The target is a Rieske domain-containing protein from Gemmatimonadota.

Target sequence: MSGGTREGEEREPGHAFETVAAVADLAEGSLLGVRTSAGEEICLFNFRGRVGAVHNVCTHAEFPLSDGTLLKDGTIECVWHGAQYSCLTGEVRRGPAIEPVAVYDVRVEDEKVKVRRRMP

Starting binder sequence: QRFRRFSKEELEESGEYTINDLREAWRDFREGKISEEELERIFRRFRKFVKVAKRVIEEVDDEELREELKKYYERLLEFMEEFERQ

Here is the predicted structure of the unmutated complex.
Amino acid sequence: MSGGTREGEEREPGHAFETVAAVADLAEGSLLGVRTSAGEEICLFNFRGRVGAVHNVCTHAEFPLSDGTLLKDGTIECVWHGAQYSCLTGEVRRGPAIEPVAVYDVRVEDEKVKVRRRMP
Amino acid sequence: QRFRRFSKEELEESGEYTINDLREAWRDFREGKISEEELERIFRRFRKFVKVAKRVIEEVDDEELREELKKYYERLLEFMEEFERQ
Repeated sequence: MSGGTREGEEREPGHAFETVAAVADLAEGSLLGVRTSAGEEICLFNFRGRVGAVHNVCTHAEFPLSDGTLLKDGTIECVWHGAQYSCLTGEVRRGPAIEPVAVYDVRVEDEKVKVRRRMP
Repeated sequence: QRFRRFSKEELEESGEYTINDLREAWRDFREGKISEEELERIFRRFRKFVKVAKRVIEEVDDEELREELKKYYERLLEFMEEFERQ
């Protein structure tokens, strides 16, 4: 009955990577705000050549982190009230924020940045 | 892709927050409570806020709102220049 090739199966919601940007749009040391097809806001970063992603909503006042700064030590600083987060772990490094930001899985393929939720 | 997450009121409130933060840092620096390095770090965030404000304003489609925000942006620049003269 069915049994054909499984061409689209890694693209099921929750497990598939989704392209959100071109690598060329994400210079080293920069942040870039993007949105998934489901409307989820993502802050991409390029930390010393490592491309990664965190949730783009500051946990203090919900302003976009992508308008902030990626510091040389890997800290993302929200421009609005100065909350700081590790870009690699999402954990708070400086208040007034208390809660971490979610971290996403990232894959770079064919000069494209692809993301998915990091959840079991 | 552009995120619009704030209103005119949010920009102005955050601007005043950052101005007050810098004023407190200046006072604390003069009283010996923080280092010059700490003051400079706080000022760098203010400068970034000013740059972000400029970019946000340039991206506003509504001409009337853009004009109002430009007036606030000019006040931010005046404060920055005054602070740099210390």

Every structure described here, and every gain or loss in binding, was computed rather than measured.

## Design 1: positions 18 and 45

T18->S with R45->K gave a worse predicted binder than the starting design. T18, in the binder's first helix, had only grazed target W80. R45, in the second helix, had lain against target E77, H81 and G82 and hydrogen-bonded to the V79 backbone. The variant could not be placed reliably on the target. Lysine keeps the charge but lacks arginine's flat, hydrogen-bonding guanidinium group, which may have mattered, although the two mutations could not be separated.

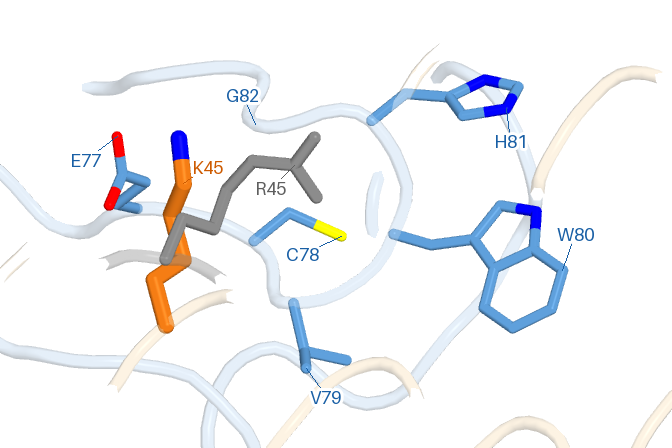
R45->K beside target E77 and V79 to G82, with the old side chain gray, the new one orange and target residues blue. These views use one predicted model apiece and draw its polar contacts as dashes; the text counts only contacts that most of the models share.

## Design 2: positions 17 and 45

Predicted binding by the Y17->A, R45->I variant trailed far behind that of the starting design. Binder Y17, in the first helix, had rested against target H81. Alanine removed that ring, while isoleucine removed the charge and hydrogen-bonding capacity at position 45. No trustworthy complex emerged, and either loss could have been responsible.

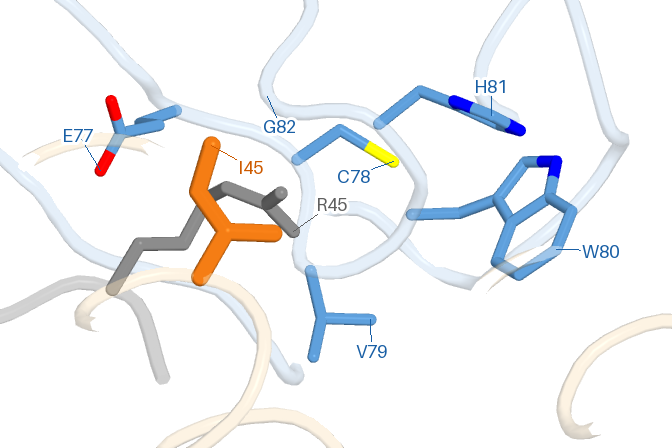
R45->I with target E77 and V79 to G82.

## Design 3: position 10

With E10->D, modelled binding rose, and this design became the current lead. In the first helix, glutamate had just brushed target F63, whereas aspartate sat against it, and binder R4 also gained contact with that ring. The charge was unchanged, so the shorter side chain perhaps let this end of the binder settle closer.

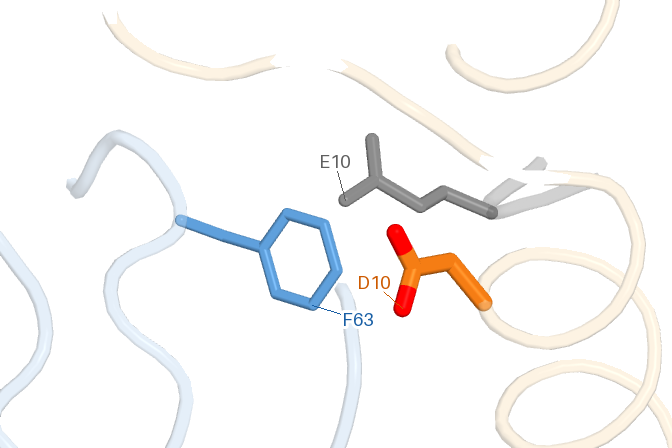
E10->D next to target F63.

## Design 4: positions 3 and 49

When F3->A and F49->A were made in the current lead, predicted binding went down. F3, in the binder's N-terminal loop, had leaned on target R35, and alanine made no lasting contact. In the second helix, A49 still touched target W80, as F49 had, but with much less surface to offer. Binder R45 gained a hydrogen bond to the W80 backbone, while binder E13 lost its bond to target H81 and binder V56 left W80. Removing either ring could have caused the decline.

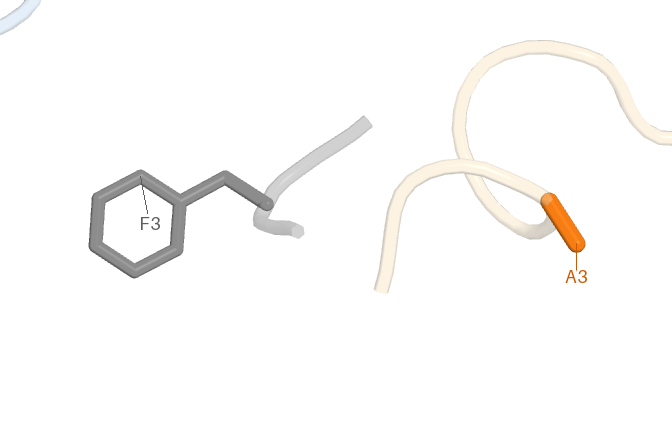
F3->A, with the old binder laid onto the new pose and no target residue near enough to draw.

## Design 5: position 14

S14->A produced a better predicted binder and joined D10 in the current lead. The serine, in the first helix, had touched target W80 and H81 and hydrogen-bonded to the latter. Alanine kept only the W80 contact. Binder E13 came against H81, while binder V52 and V56 lost touch with W80. The serine's hydrogen bond was evidently dispensable, and a small, nonpolar, helix-favoring residue probably suited the spot beside the tryptophan better.

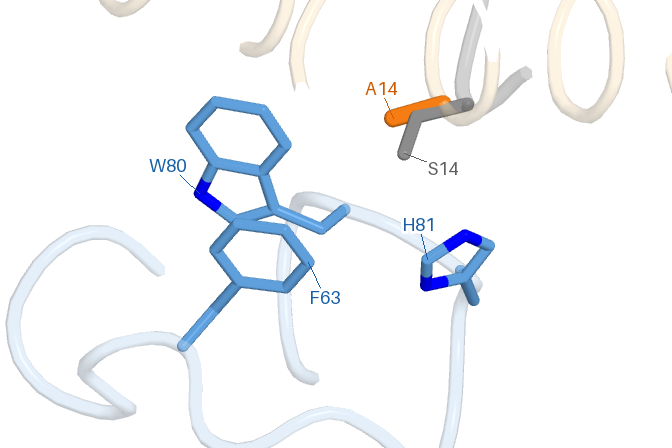
S14->A among target F63, W80 and H81.

## Design 6: positions 1 and 48

In predicted binding, the Q1->R, K48->N variant fell short of the current lead. Neither residue at the binder's N-terminus made a persistent target contact. K48, in the second helix, had lain along target G68 and V79 and hydrogen-bonded to the G68 backbone; asparagine bonded to target T69 instead. Binder F3 picked up target N56 and V57, and binder V52 regained target W80, but binder L11 lost it. Giving up lysine's reach is a plausible cause, though the mutation at position 1 may have contributed.

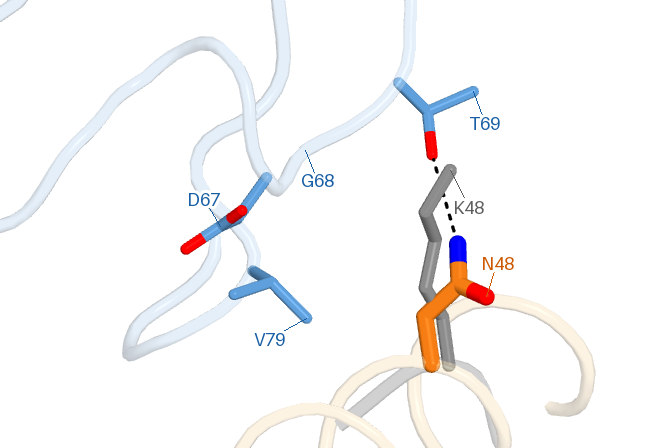
K48->N with target D67, G68, T69 and V79.

## Design 7: position 45

With R45->I alone, modelled binding dropped sharply. The arginine had stretched across target E77, V79, H81 and G82 and bonded to the V79 backbone, and without it there was no dependable pose. This mutation was thus damaging even with binder Y17 intact. Together with the lysine variant, it suggested that the site needs arginine's combination of length and hydrogen-bonding geometry.

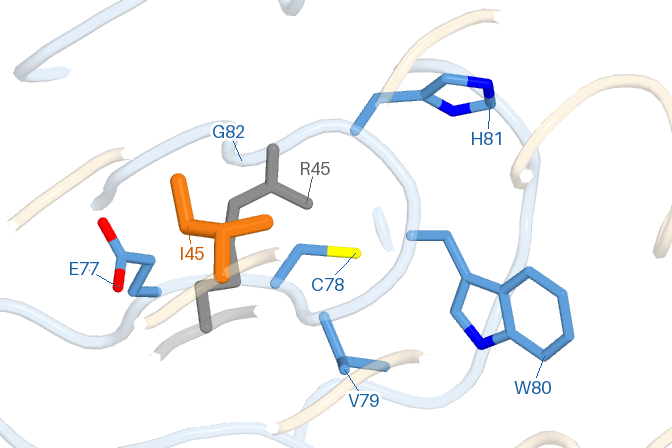
R45->I with target E77 and V79 to G82.

## Design 8: position 52

Making V52->Y in the second helix lowered predicted binding. Valine had touched target D67 and V79. Tyrosine kept both, added target W80, and hydrogen-bonded to D67 and W80, while binder R4 reached target E62 and binder A14 reached H81. However, binder T18 lost its hydrogen bond to the W80 backbone, and binder R45 no longer lay against V79. The larger ring seems to have made its own contacts at the expense of more valuable ones.

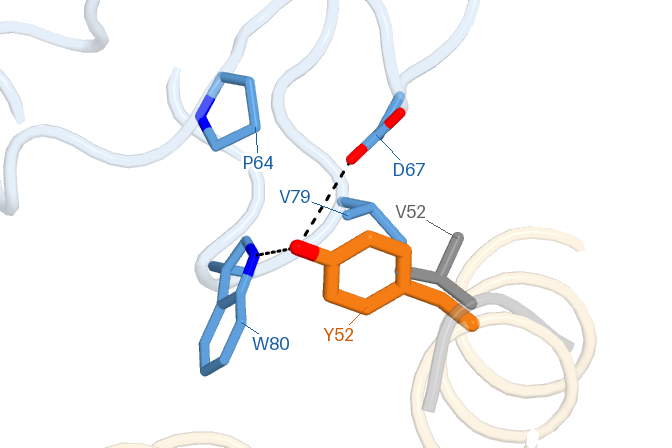
V52->Y among target P64, D67, V79 and W80.

## Design 9: position 17

Y17->M was a far worse binder in the prediction. Methionine still touched target H81, as tyrosine had, but binder E13 lost both its hydrogen bond and its packing with that histidine. Binder L11 also left target W80, and new contacts from binder R4 to target E62 and binder V52 to W80 did not compensate. A rigid aromatic ring may support the arrangement around H81 in a way that a flexible chain cannot.

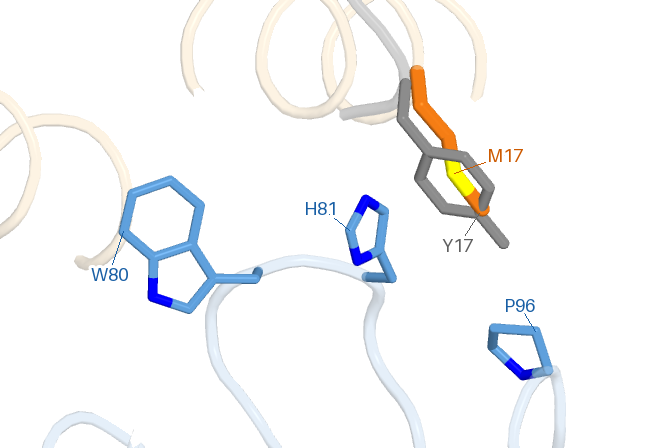
Y17->M with target W80, H81 and P96.

## Design 10: positions 2 and 49

Predicted binding by the R2->I, F49->Y variant surpassed that of the current lead, so both mutations were carried forward. In the N-terminal loop, R2 had only skimmed target R35, a like charge, whereas isoleucine found a hydrophobic partner in target F63. Y49 kept phenylalanine's contact with target W80, and binder V52 joined it there. Binder R45 lost contact with target H81, and binder K48 stopped lying along G68 and V79. Better packing around the target's aromatic rings may explain the gain, but neither mutation could be credited alone.

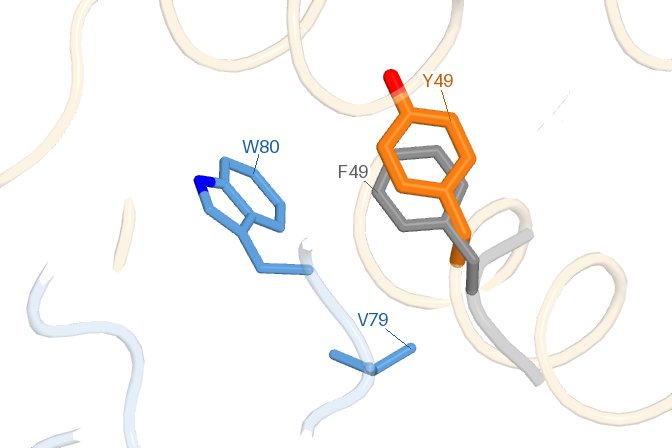
F49->Y beside target V79 and W80.

## Design 11: position 14

With A14->L, modelled binding fell steeply. Alanine had sat against target W80, and the leucine variant yielded no reliable complex. Since serine had been accommodated and alanine preferred, the likeliest reading is that the first helix approaches the tryptophan too closely here to admit a large side chain.

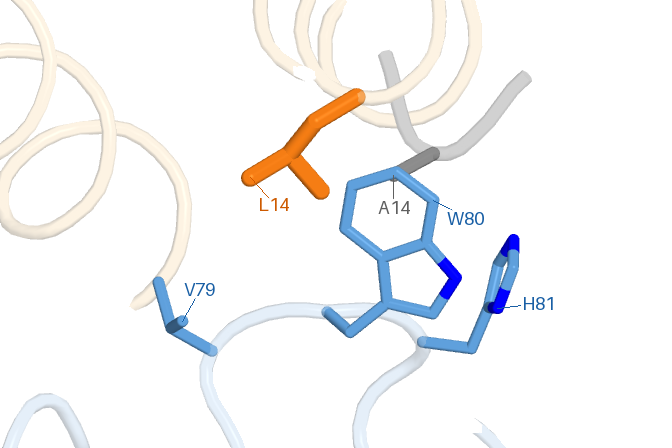
A14->L with target V79, W80 and H81.

## Design 12: position 44

When R44->L was introduced in the second helix, predicted binding went far down. Neither arginine nor leucine held a consistent contact with the target, so the contacts did not explain this result. An effect on the binder's own structure or overall charge was possible, but not shown.

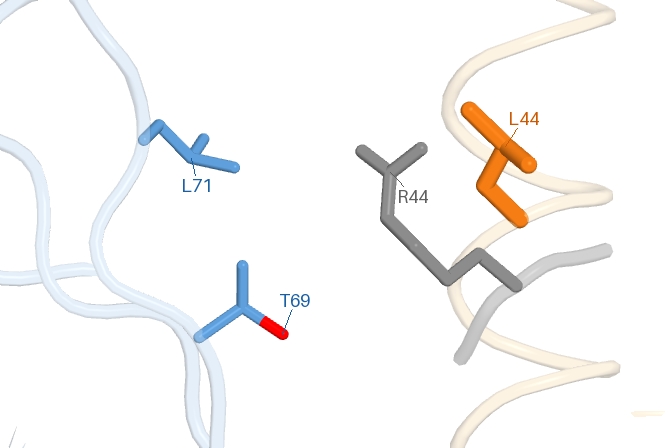
R44->L with target T69 and L71.

## Design 13: position 18

T18->F made a much poorer predicted binder. In the current lead, the threonine hydrogen-bonded to the backbone of target W80; with phenylalanine, the binder's placement became uncertain. The ring could not make that bond and probably crowded the site. Serine had kept the hydroxyl in the first design, but its pairing with R45->K left its own effect unknown.

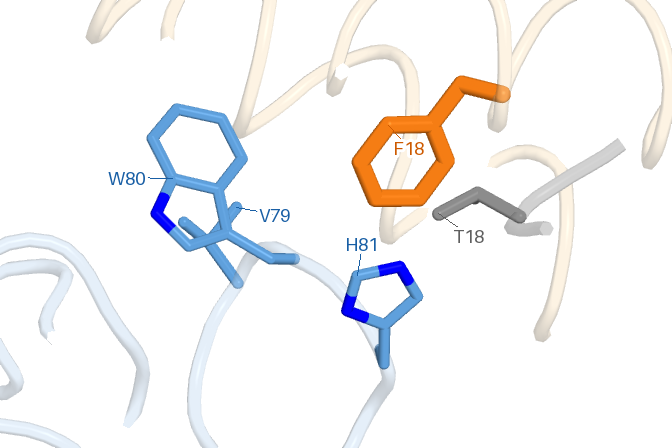
T18->F with target V79, W80 and H81.

## Design 14: positions 2 and 10

The I2->L, D10->I variant lagged far behind the current lead in predicted binding. L2 lost the hold that isoleucine had on target F63, while I10 came against that ring, where D10 had by now been only grazing target W80. The binder shifted: its F6 lost both F63 and W80, and its V52 lost F63, although its K48 regained target V79. The new isoleucine may have displaced better partners from F63, but the leucine could also have been responsible.

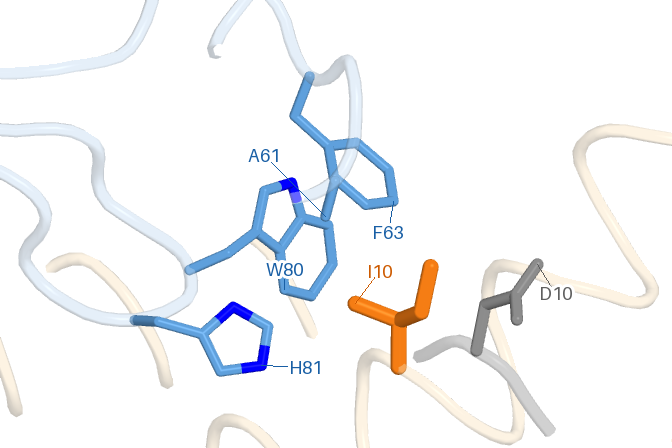
D10->I among target A61, F63, W80 and H81.

## Design 15: position 2

With I2->E, modelled binding declined. Glutamate gave up the contact with target F63 and made only a glancing one with target R35, despite their opposite charges. Binder K48 regained target V79. As arginine and leucine had also failed to engage F63, isoleucine's particular nonpolar shape seemed useful here.

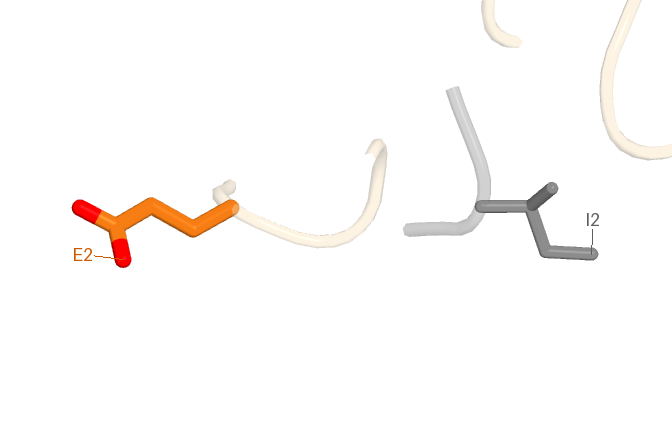
I2->E, with the old binder laid onto the new pose and no target residue near enough to draw.

## Design 16: position 49

Making Y49->I sent predicted binding down sharply. Isoleucine still touched target W80 and added V79, but the binder moved, its V52 losing target F63 as its K48 gained target G68. With the earlier alanine variant, this suggested that an aromatic ring against W80 helps set the binder's position.

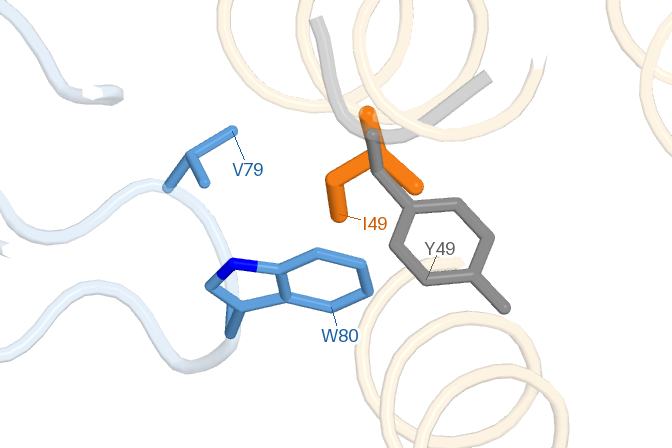
Y49->I beside target V79 and W80.

## What the target wants

The best design overall was design 10, carrying R2->I, E10->D, S14->A and F49->Y. It had a confidently modelled interface and was predicted to bind far better than the starting design.

Final binder sequence: QIFRRFSKEDLEEAGEYTINDLREAWRDFREGKISEEELERIFRRFRKYVKVAKRVIEEVDDEELREELKKYYERLLEFMEEFERQ

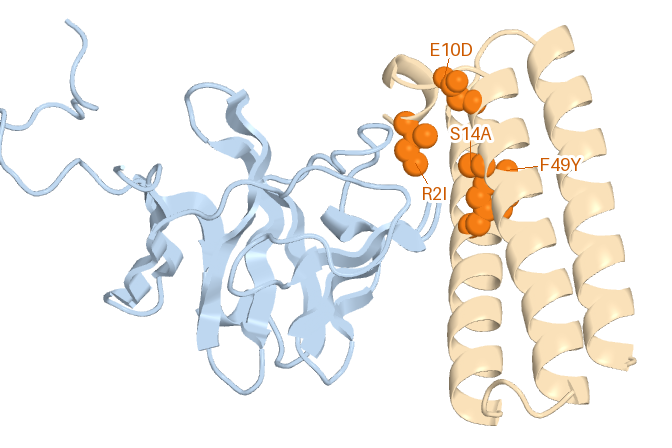
The whole final complex, with the target pale blue, the binder pale orange and the side chains that differ from the start as orange spheres.

The predictions favored a close, largely hydrophobic fit around target W80 and F63. Binder F6, L11, A14, Y49 and V52 surrounded W80, while I2, F6 and V52 covered F63. The preferred side chains were aromatic at binder position 49, very small at 14, compact at 52 and isoleucine at 2, with aspartate ahead of glutamate at 10. Target H81 was best served by the ring of binder Y17 alongside a hydrogen bond from binder E13.

Polar groups anchored this patch to the target's backbone, with binder R45 bonding to V79, T18 to W80 and K48 to G68. Salt bridges from binder R5, E38, R41 and R55 to target E41, R94, E77 and D67, respectively, completed the interface, though none was tested by mutation.

The predictions argued against replacing binder R45, adding bulk at 14, 18 or 52, removing the rings at 17 or 49, or putting leucine at 44, despite that position's lack of steady contacts. They favored preserving the fit of the whole interface over winning extra contacts for any one side chain.